# Shaping a helical minibinder against a TetR/AcrR repressor

The target is a TetR/AcrR family acrAB operon transcriptional repressor from Paraburkholderia: MKRKLQGLATREKLLDSAECLFFERGVASTTLEDIARAGGMTRGAIYGHFTNKWSLVSALFERSELPLDAFTVCGAEAAIATIDALRVELERRLVDVLRIGRKRRLYSIALSTTEIDGDCTLPASMFRESALLAQYSIETTLVRIAKPPGTSEDLDYAFEATFIHACLTGDFRRSLIIPPPAGAEKLLAGKIVRKALSSWFIESPSLFAARGGLASEAGIRR

The starting design is an 85-residue minibinder: MMTKEEQIKEVRKEGKEFFKEIKKEEKKRGASEEELKILERVFNQALDLYIEDVEKNGKDVDFKELKNMKNMYLKFFRKSVREIR

The predicted pose of the binder on its target:
């Protein structure tokens, strides 16, 4: 019992150190030895827990609870009945990864697994599947929102979800290079999410009519 | 020892059974038939991509890791049902 609890605590400490180092220095630039040293442990101790760097990255993702993709809205899907409710939820999620914290670090690490080399790894597969789940959750939410009686023309909801997801993940990637000013995360997230959903407001002109602004633009609505 | 073809066949069989479990959890959440069709499409896309990676790499399937991944997804879907209730 006591030795098992100590071993679990050591493993968690190594994972905490790895998360910080991978984020600060990059996955490619960080060795298992670096992580052991940062955690105050021997080289032998880390190899007792992890066979290689990729098994450690996989363990980080397992610890974080799926999904790794920030934009999976399925936990809130039943409550999202309007495009504005979807905007609010996506904004909250984008803010969560724009701000300094564990969600930002893990999402950054997950993205980097797709960039390091051409090898398919389990961490890269886990992240791809998480991104597909996020797109599924956005797509089903759009379908639920767009289900008014008498609407026979189907939007390409899979494409709409892909486009929205691409805008949000692209903004996150940009933030790793050009971080938002401290305190500006919510304002900037609101702008990018509203823009990502703007084609939906064009397809629903009653929202624009209530606002009064877009009817003045040249020839968009006839 | 399983051949590559036998490994892929087993992955597809386990994938179909795993999808039935996920579908059951989504039905509990109140998913519509249209939402379930979208789920099936996305799941099949994920499964096909996984199998393509296995074929390209030439590596044996690690069924222990596949089981762990399946368990993580089931935990996620079951948690979502509880949070909605």
């Amino acid at each position: 019992m006591k030795r098992k609890l100590q071993g679990l605590a050591t493993r968690e400490k190594l994972l905490d150190s790895a998360e910080c180092l991978f984020f600060e220095r990059g996955v490619a630039s960080t060795t298992l030895e670096d992580i052991a040293r940062a955690g105050g442990m021997t080289r032998g101790a880390i190899y007792g827990h992890f066979t290689n760097k990729w098994s450690l990255v996989s363990a980080l993702f397992e610890r974080s609870e799926l999904p790794l993709d920030a934009f999976t809205v399925c936990g809130a899907e039943a409550a999202i009945a309007t495009i504005d409710a979807l905007r609010v939820e996506l904004e909250r999620r984008l803010v969560d990864v724009l701000r300094i914290g564990r969600k930002r670090r893990l999402y950054s690490i997950a993205l980097s697994t797709t960039e390091i080399d051409g090898d398919c790894t389990l961490p890269a597969s886990m992240f791809r599947e998480s991104a597909l789940l996020a797109q599924y959750s956005i797509e089903t939410t759009l379908v639920r929102i767009a289900k008014p009686p008498g609407t026979s023309e189907d939007l390409d909801y899979a494409f709409e979800a892909t486009f929205i997801h691409a805008c949000l993940t692209g903004d996150f990637r940009r933030s790793l290079i050009i971080p938002p000013p401290a305190g500006a995360e919510k304002l900037l997230a609101g702008k990018i999410v509203r823009k990502a959903l703007s084609s939906w407001f064009i397809e629903s002109p009653s929202l624009f009519a209530a606002r009064g602004g877009l009817a003045s633009e040249a020839g968009i609505r006839r | 020892m399983m051949t590559k073809e036998e490994q892929i066949k087993e992955v597809r069989k386990e994938g179909k059974e795993f999808f039935k479990e996920i579908k059951k959890e989504e039905k509990k959440r109140g998913a519509s038939e249209e939402e379930l069709k979208i789920l099936e499409r996305v799941f099949n896309q994920a499964l096909d991509l996984y199998i393509e990676d296995v074929e390209k790499n030439g590596k044996d399937v690690d069924f222990k890791e596949l089981k762990n991944m399946k368990n993580m997804y089931l935990k996620f879907f079951r948690k979502s049902v509880r949070e909605i209730r």

The site centres on a target helix that presents hydrophobic L132, L133 and Y136 among charged R128, E129, E139 and R144. Binder helix 2 follows it, while helix 3 also reaches the target loop around E65 to C74. All structures and outcomes here are computed, with no affinity measured. Residues belong to the binder unless marked as the target's.

## The target helix and its neighbouring loop

Trial 1 makes V42T and Y50H. V42 rests against target L132 and Y136, and Y50 grazes target R128 and E129. The variant is a better predicted binder and becomes the working design. Threonine, similar in shape to valine, keeps the same partners, while H50 hydrogen-bonds to target E129. That bond may help, but neither swap is isolated.

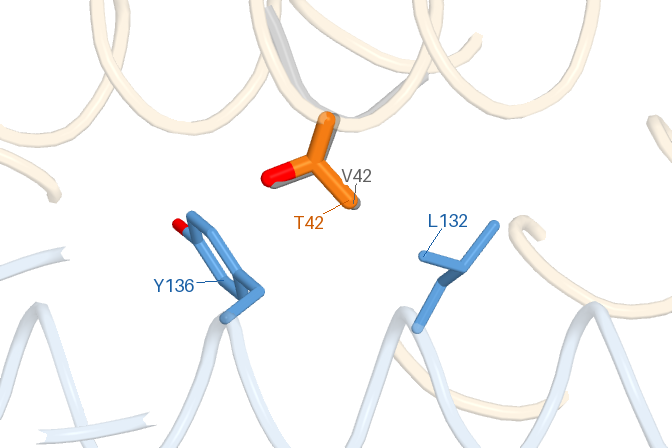
V42T beside target L132 and Y136, with the old side chain gray, the new one orange and target residues blue. Dashes in these pictures mark polar contacts in a single prediction; the text counts only contacts that most of the models share.

Trial 2 tries L39R and S80L. L39 leans on target Y136, and S80 brushes target C74 and G75. The pair is predicted to bind far worse and is dropped. Both new side chains meet target Y136, which gains a hydrogen bond from R39 but loses that from E26. Crowding around the ring is a plausible cause.

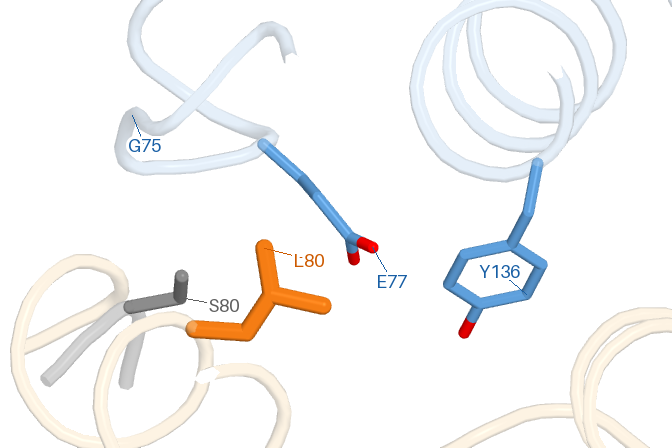
S80L with target G75, E77 and Y136, the old binder laid onto the new pose.

Trial 3 combines H50Y, at the hydrogen bond to target E129, with F76N, where the ring lies against target T72, C74 and L133. This is far inferior by the score and is discarded. The binder cannot be placed reliably. Since tyrosine 50 was accommodated at the start, I suspect the small polar asparagine in a hydrophobic patch.

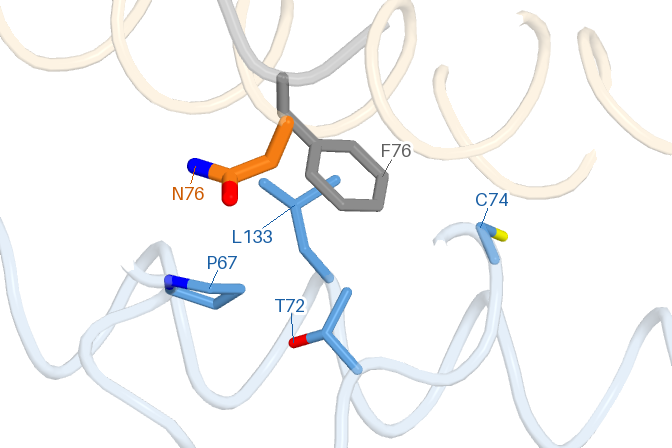
F76N laid onto the earlier pose, with target P67, T72, C74 and L133.

## The charged borders

Trial 4 makes L49I and K79I. L49 lies along target R128, and K79 hydrogen-bonds to the backbone of target E65. The result is a far poorer predicted binder and is set aside. I49 only skims target R128 and L132, while I79, whose side chain cannot hydrogen-bond, has no stable partner. Either loss could matter.

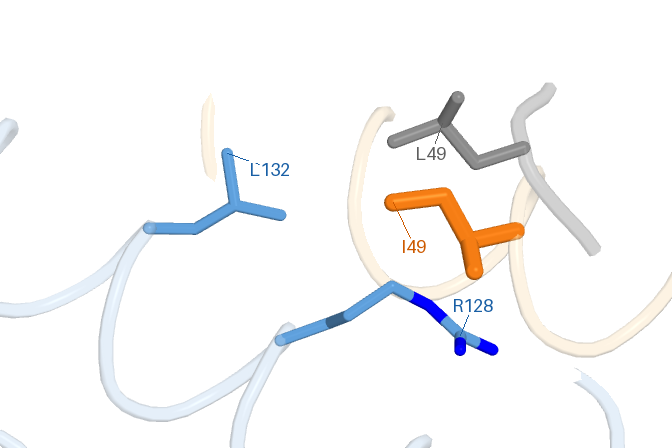
L49I beside target R128 and L132.

Trial 5 pairs E35L with L49E. E35 touches target T140 and salt-bridges to target R144, while L49 meets target R128. Predicted binding is far worse, so neither stays. The model finds no dependable placement, which leaves the cause uncertain, though a glutamate offered to target R128 evidently guarantees nothing.

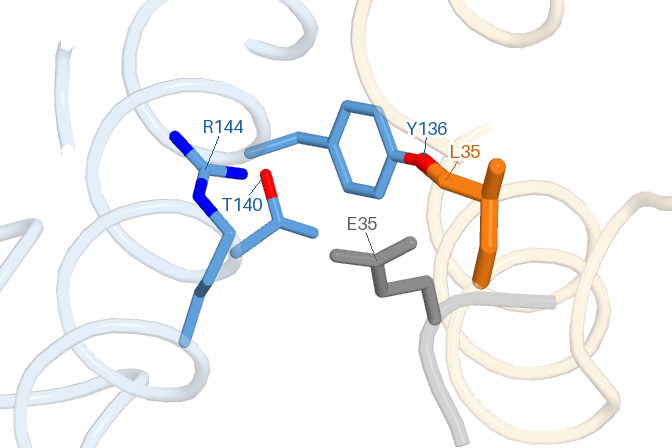
E35L with target Y136, T140 and R144.

## Aromatic positions and the binder's body

Trial 6 introduces Y73F, at a contact with target L133, and E83Q, where the glutamate has no regular partner. The variant is superior by the score, and both swaps are kept. F73 still meets target L133, and Q83 brushes target C74 and E77. Shedding a hydroxyl beside leucine could help, as could removing negative charge near a glutamate.

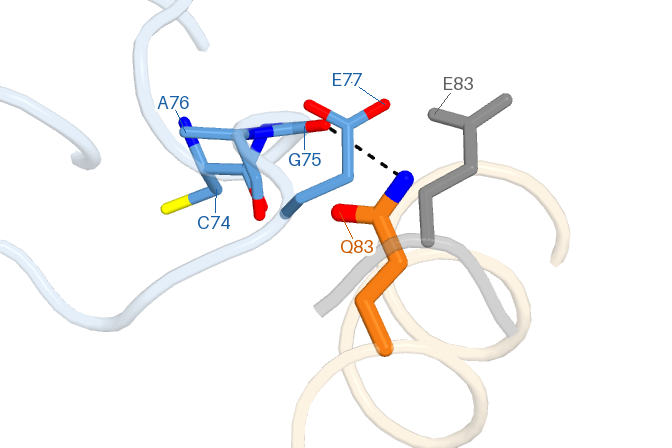
E83Q near target C74, G75, A76 and E77.

Trial 7 makes K4L and V54I, at positions without persistent target contact. Predicted binding is about unchanged, and the working design stands. Neither new residue engages the target, although F76 picks up target S137.

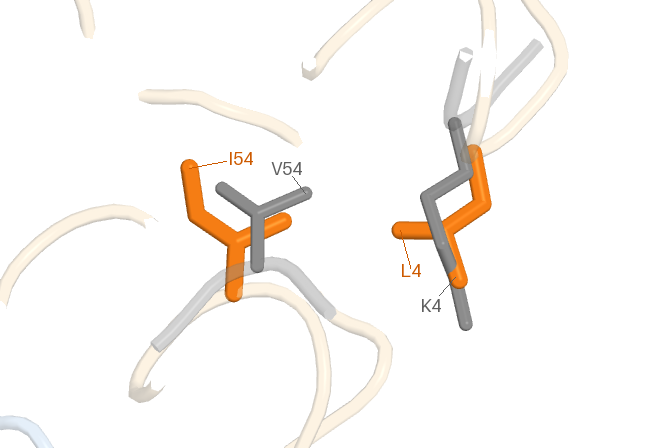
K4L and V54I, with no target residue close enough to draw.

Trial 8 brings I22L, H50F and E55K. Of the old residues, only H50 engages the target, through its bond to target E129. The trio is predicted to bind better and is carried forward. F50 merely grazes target R128, and K59 loses a hydrogen bond to the backbone of target C120. The contacts do not explain the gain, but the histidine's bond appears dispensable.

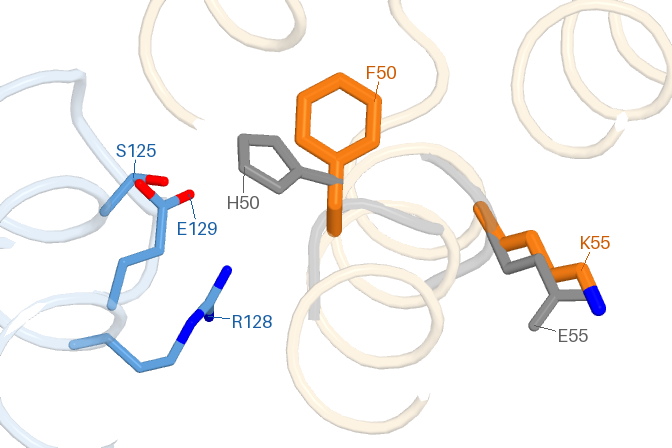
H50F and E55K with target S125, R128 and E129.

Trial 9 tries E35I, A46E and F76V. E35 contacts target T140 and R144, A46 skims target L132, and F76 nestles among target T72, C74, L133 and Y136. This is a far poorer predicted binder and is rejected. No trustworthy pose emerges. Losing the ring again looks costly, though the removed salt bridge or a charge beside target L132 could contribute.

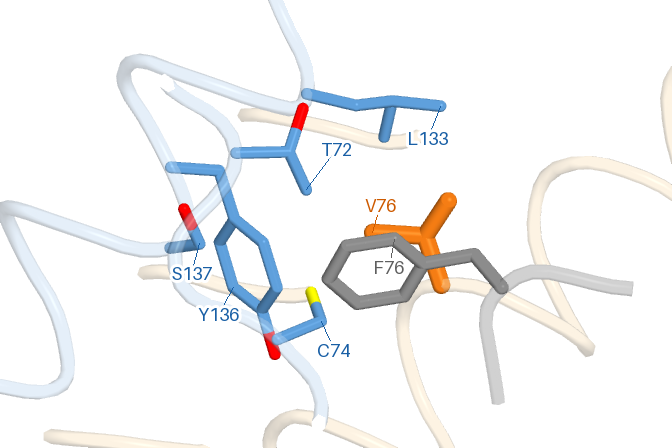
F76V with target T72, C74, L133, Y136 and S137.

Trial 10 repeats K4L and V54I on the current working design, where both positions still lack target partners. Now the pair is superior by the score and is retained. Neither touches the target steadily, but the pose shifts: T42 gains target L133, D53 hydrogen-bonds to target S125, and M72 meets target E62. Meanwhile E35 loses its salt bridge, and binder E65 and N68 leave target L122. The effect seems indirect and dependent on the surrounding sequence.

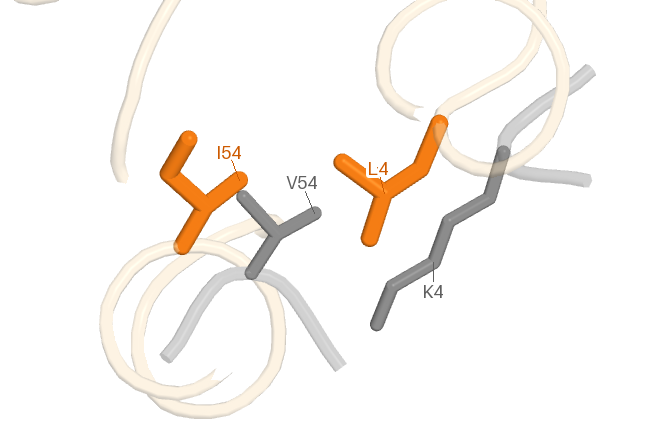
V54I and K4L, with no target residue within drawing range.

## Around target Y136 and S125

Trial 11 makes L39V and L49Q, whose leucines rest on target Y136 and R128 respectively. The variant is level by the score and is not adopted. Both replacements keep those partners, suggesting some tolerance when contact survives. F76 gains packing while T42 and E35 lose some.

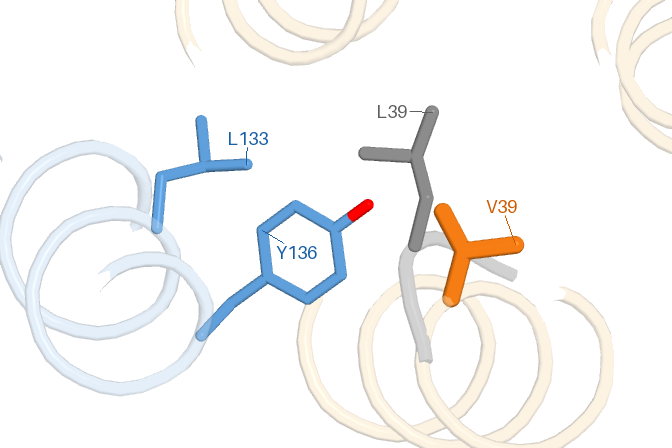
L39V beside target L133 and Y136.

Trial 12 combines K75R, at a salt bridge to target E62, with R85Y at the unengaged terminus. It is predicted to bind about equally well, and neither swap is kept. R75 preserves the bridge, Y85 hydrogen-bonds to target Y136, and E35 regains target R144. Such peripheral bonds may add little in competition with water.

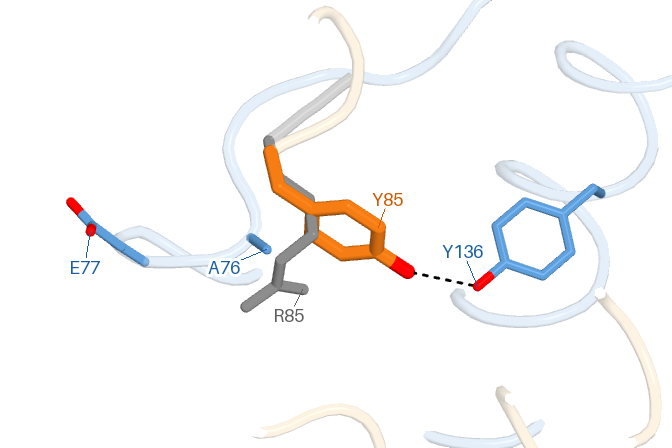
R85Y with target A76, E77 and Y136.

Trial 13 makes T42L, I84H and R85K. T42 sits against target L132, L133 and Y136. I84 fits among target T72, L133, Y136 and S137, its backbone bonded to that of target G75, while R85 is free. The variant is far inferior by the score and is dropped. L42 retains only target Y136, H84 only target Y136 and S137, and K85 stays free. Poorer fit at 42, 84 or both is the likely cause.

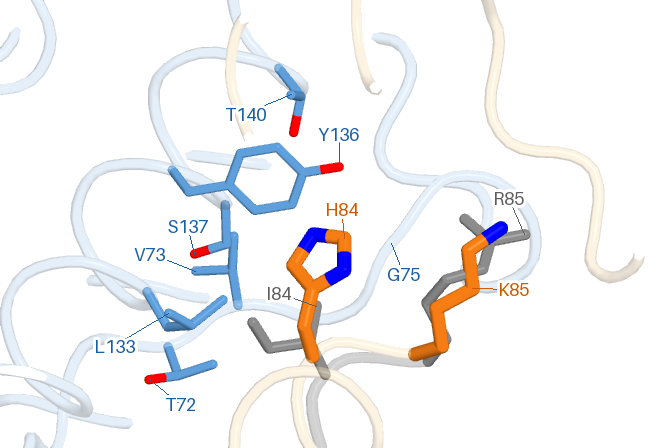
I84H and R85K with target residues including T72, G75, L133 and Y136.

Trial 14 tries E35L, A46M and K75R. E35 touches target T140, A46 lightly meets target E129 and L132, and K75 pairs with target E62. This is a poorer predicted binder and goes no further. L35 keeps its partner and M46 makes firmer contact, but R75 loses the bridge, and T42 and V81 leave target L133. Methionine's bulk may displace neighbouring packing.

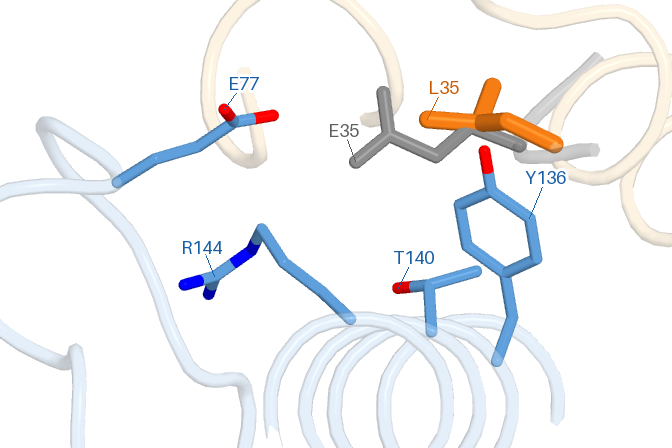
E35L with target E77, Y136, T140 and R144.

Trial 15 pairs R41Y with F50N. R41 salt-bridges to target E139, and F50 brushes target S125. The variant is predicted to bind worse, so the working design stays. Y41 finds no lasting partner, and N50 hydrogen-bonds to target S125 as D53 lets go. Exchanging hydrogen bonds probably cannot repay the lost salt bridge.

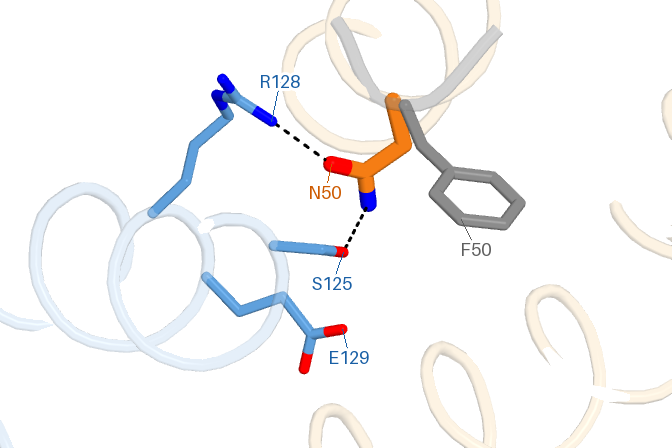
F50N with target S125, R128 and E129.

## The assembled interface

The best design comes from trial 10 and is a far better predicted binder than the start. It carries K4L, I22L, V42T, Y50F, V54I, E55K, Y73F and E83Q.

Its sequence is: MMTLEEQIKEVRKEGKEFFKELKKEEKKRGASEEELKILERTFNQALDLFIEDIKKNGKDVDFKELKNMKNMFLKFFRKSVRQIR

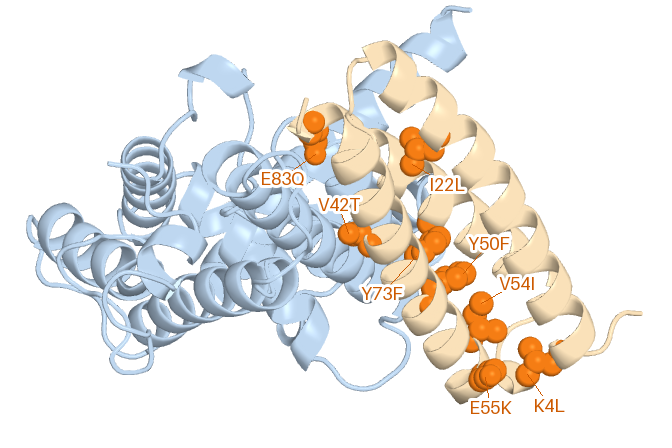
The final complex, with the target pale blue, the binder pale orange and side chains changed from the start as orange spheres.

Because the swaps come in groups, preferences at single positions remain inferences. The predictions favor covering target L132, L133 and Y136 with aliphatic residues at 38, 39, 81 and 84, a compact threonine at 42, and phenylalanine at 77. They also favor phenylalanine at 50, 73 and 76, and neutral glutamine at 83. Around this core, the favored design pairs R41 with target E139, D53 with target R128, K75 with target E62, and K79 with nearby target backbone. Position 49 accepts leucine or glutamine against target R128.

The predictions argue against shrinking F76, adding bulk at 39, 42, 46 or 80, placing glutamate at 46 or 49, putting histidine at 84, or making 35, 41 or 79 hydrophobic. Overall, they favor preserving the central packing and its charged border over adding hydrogen bonds at the edge.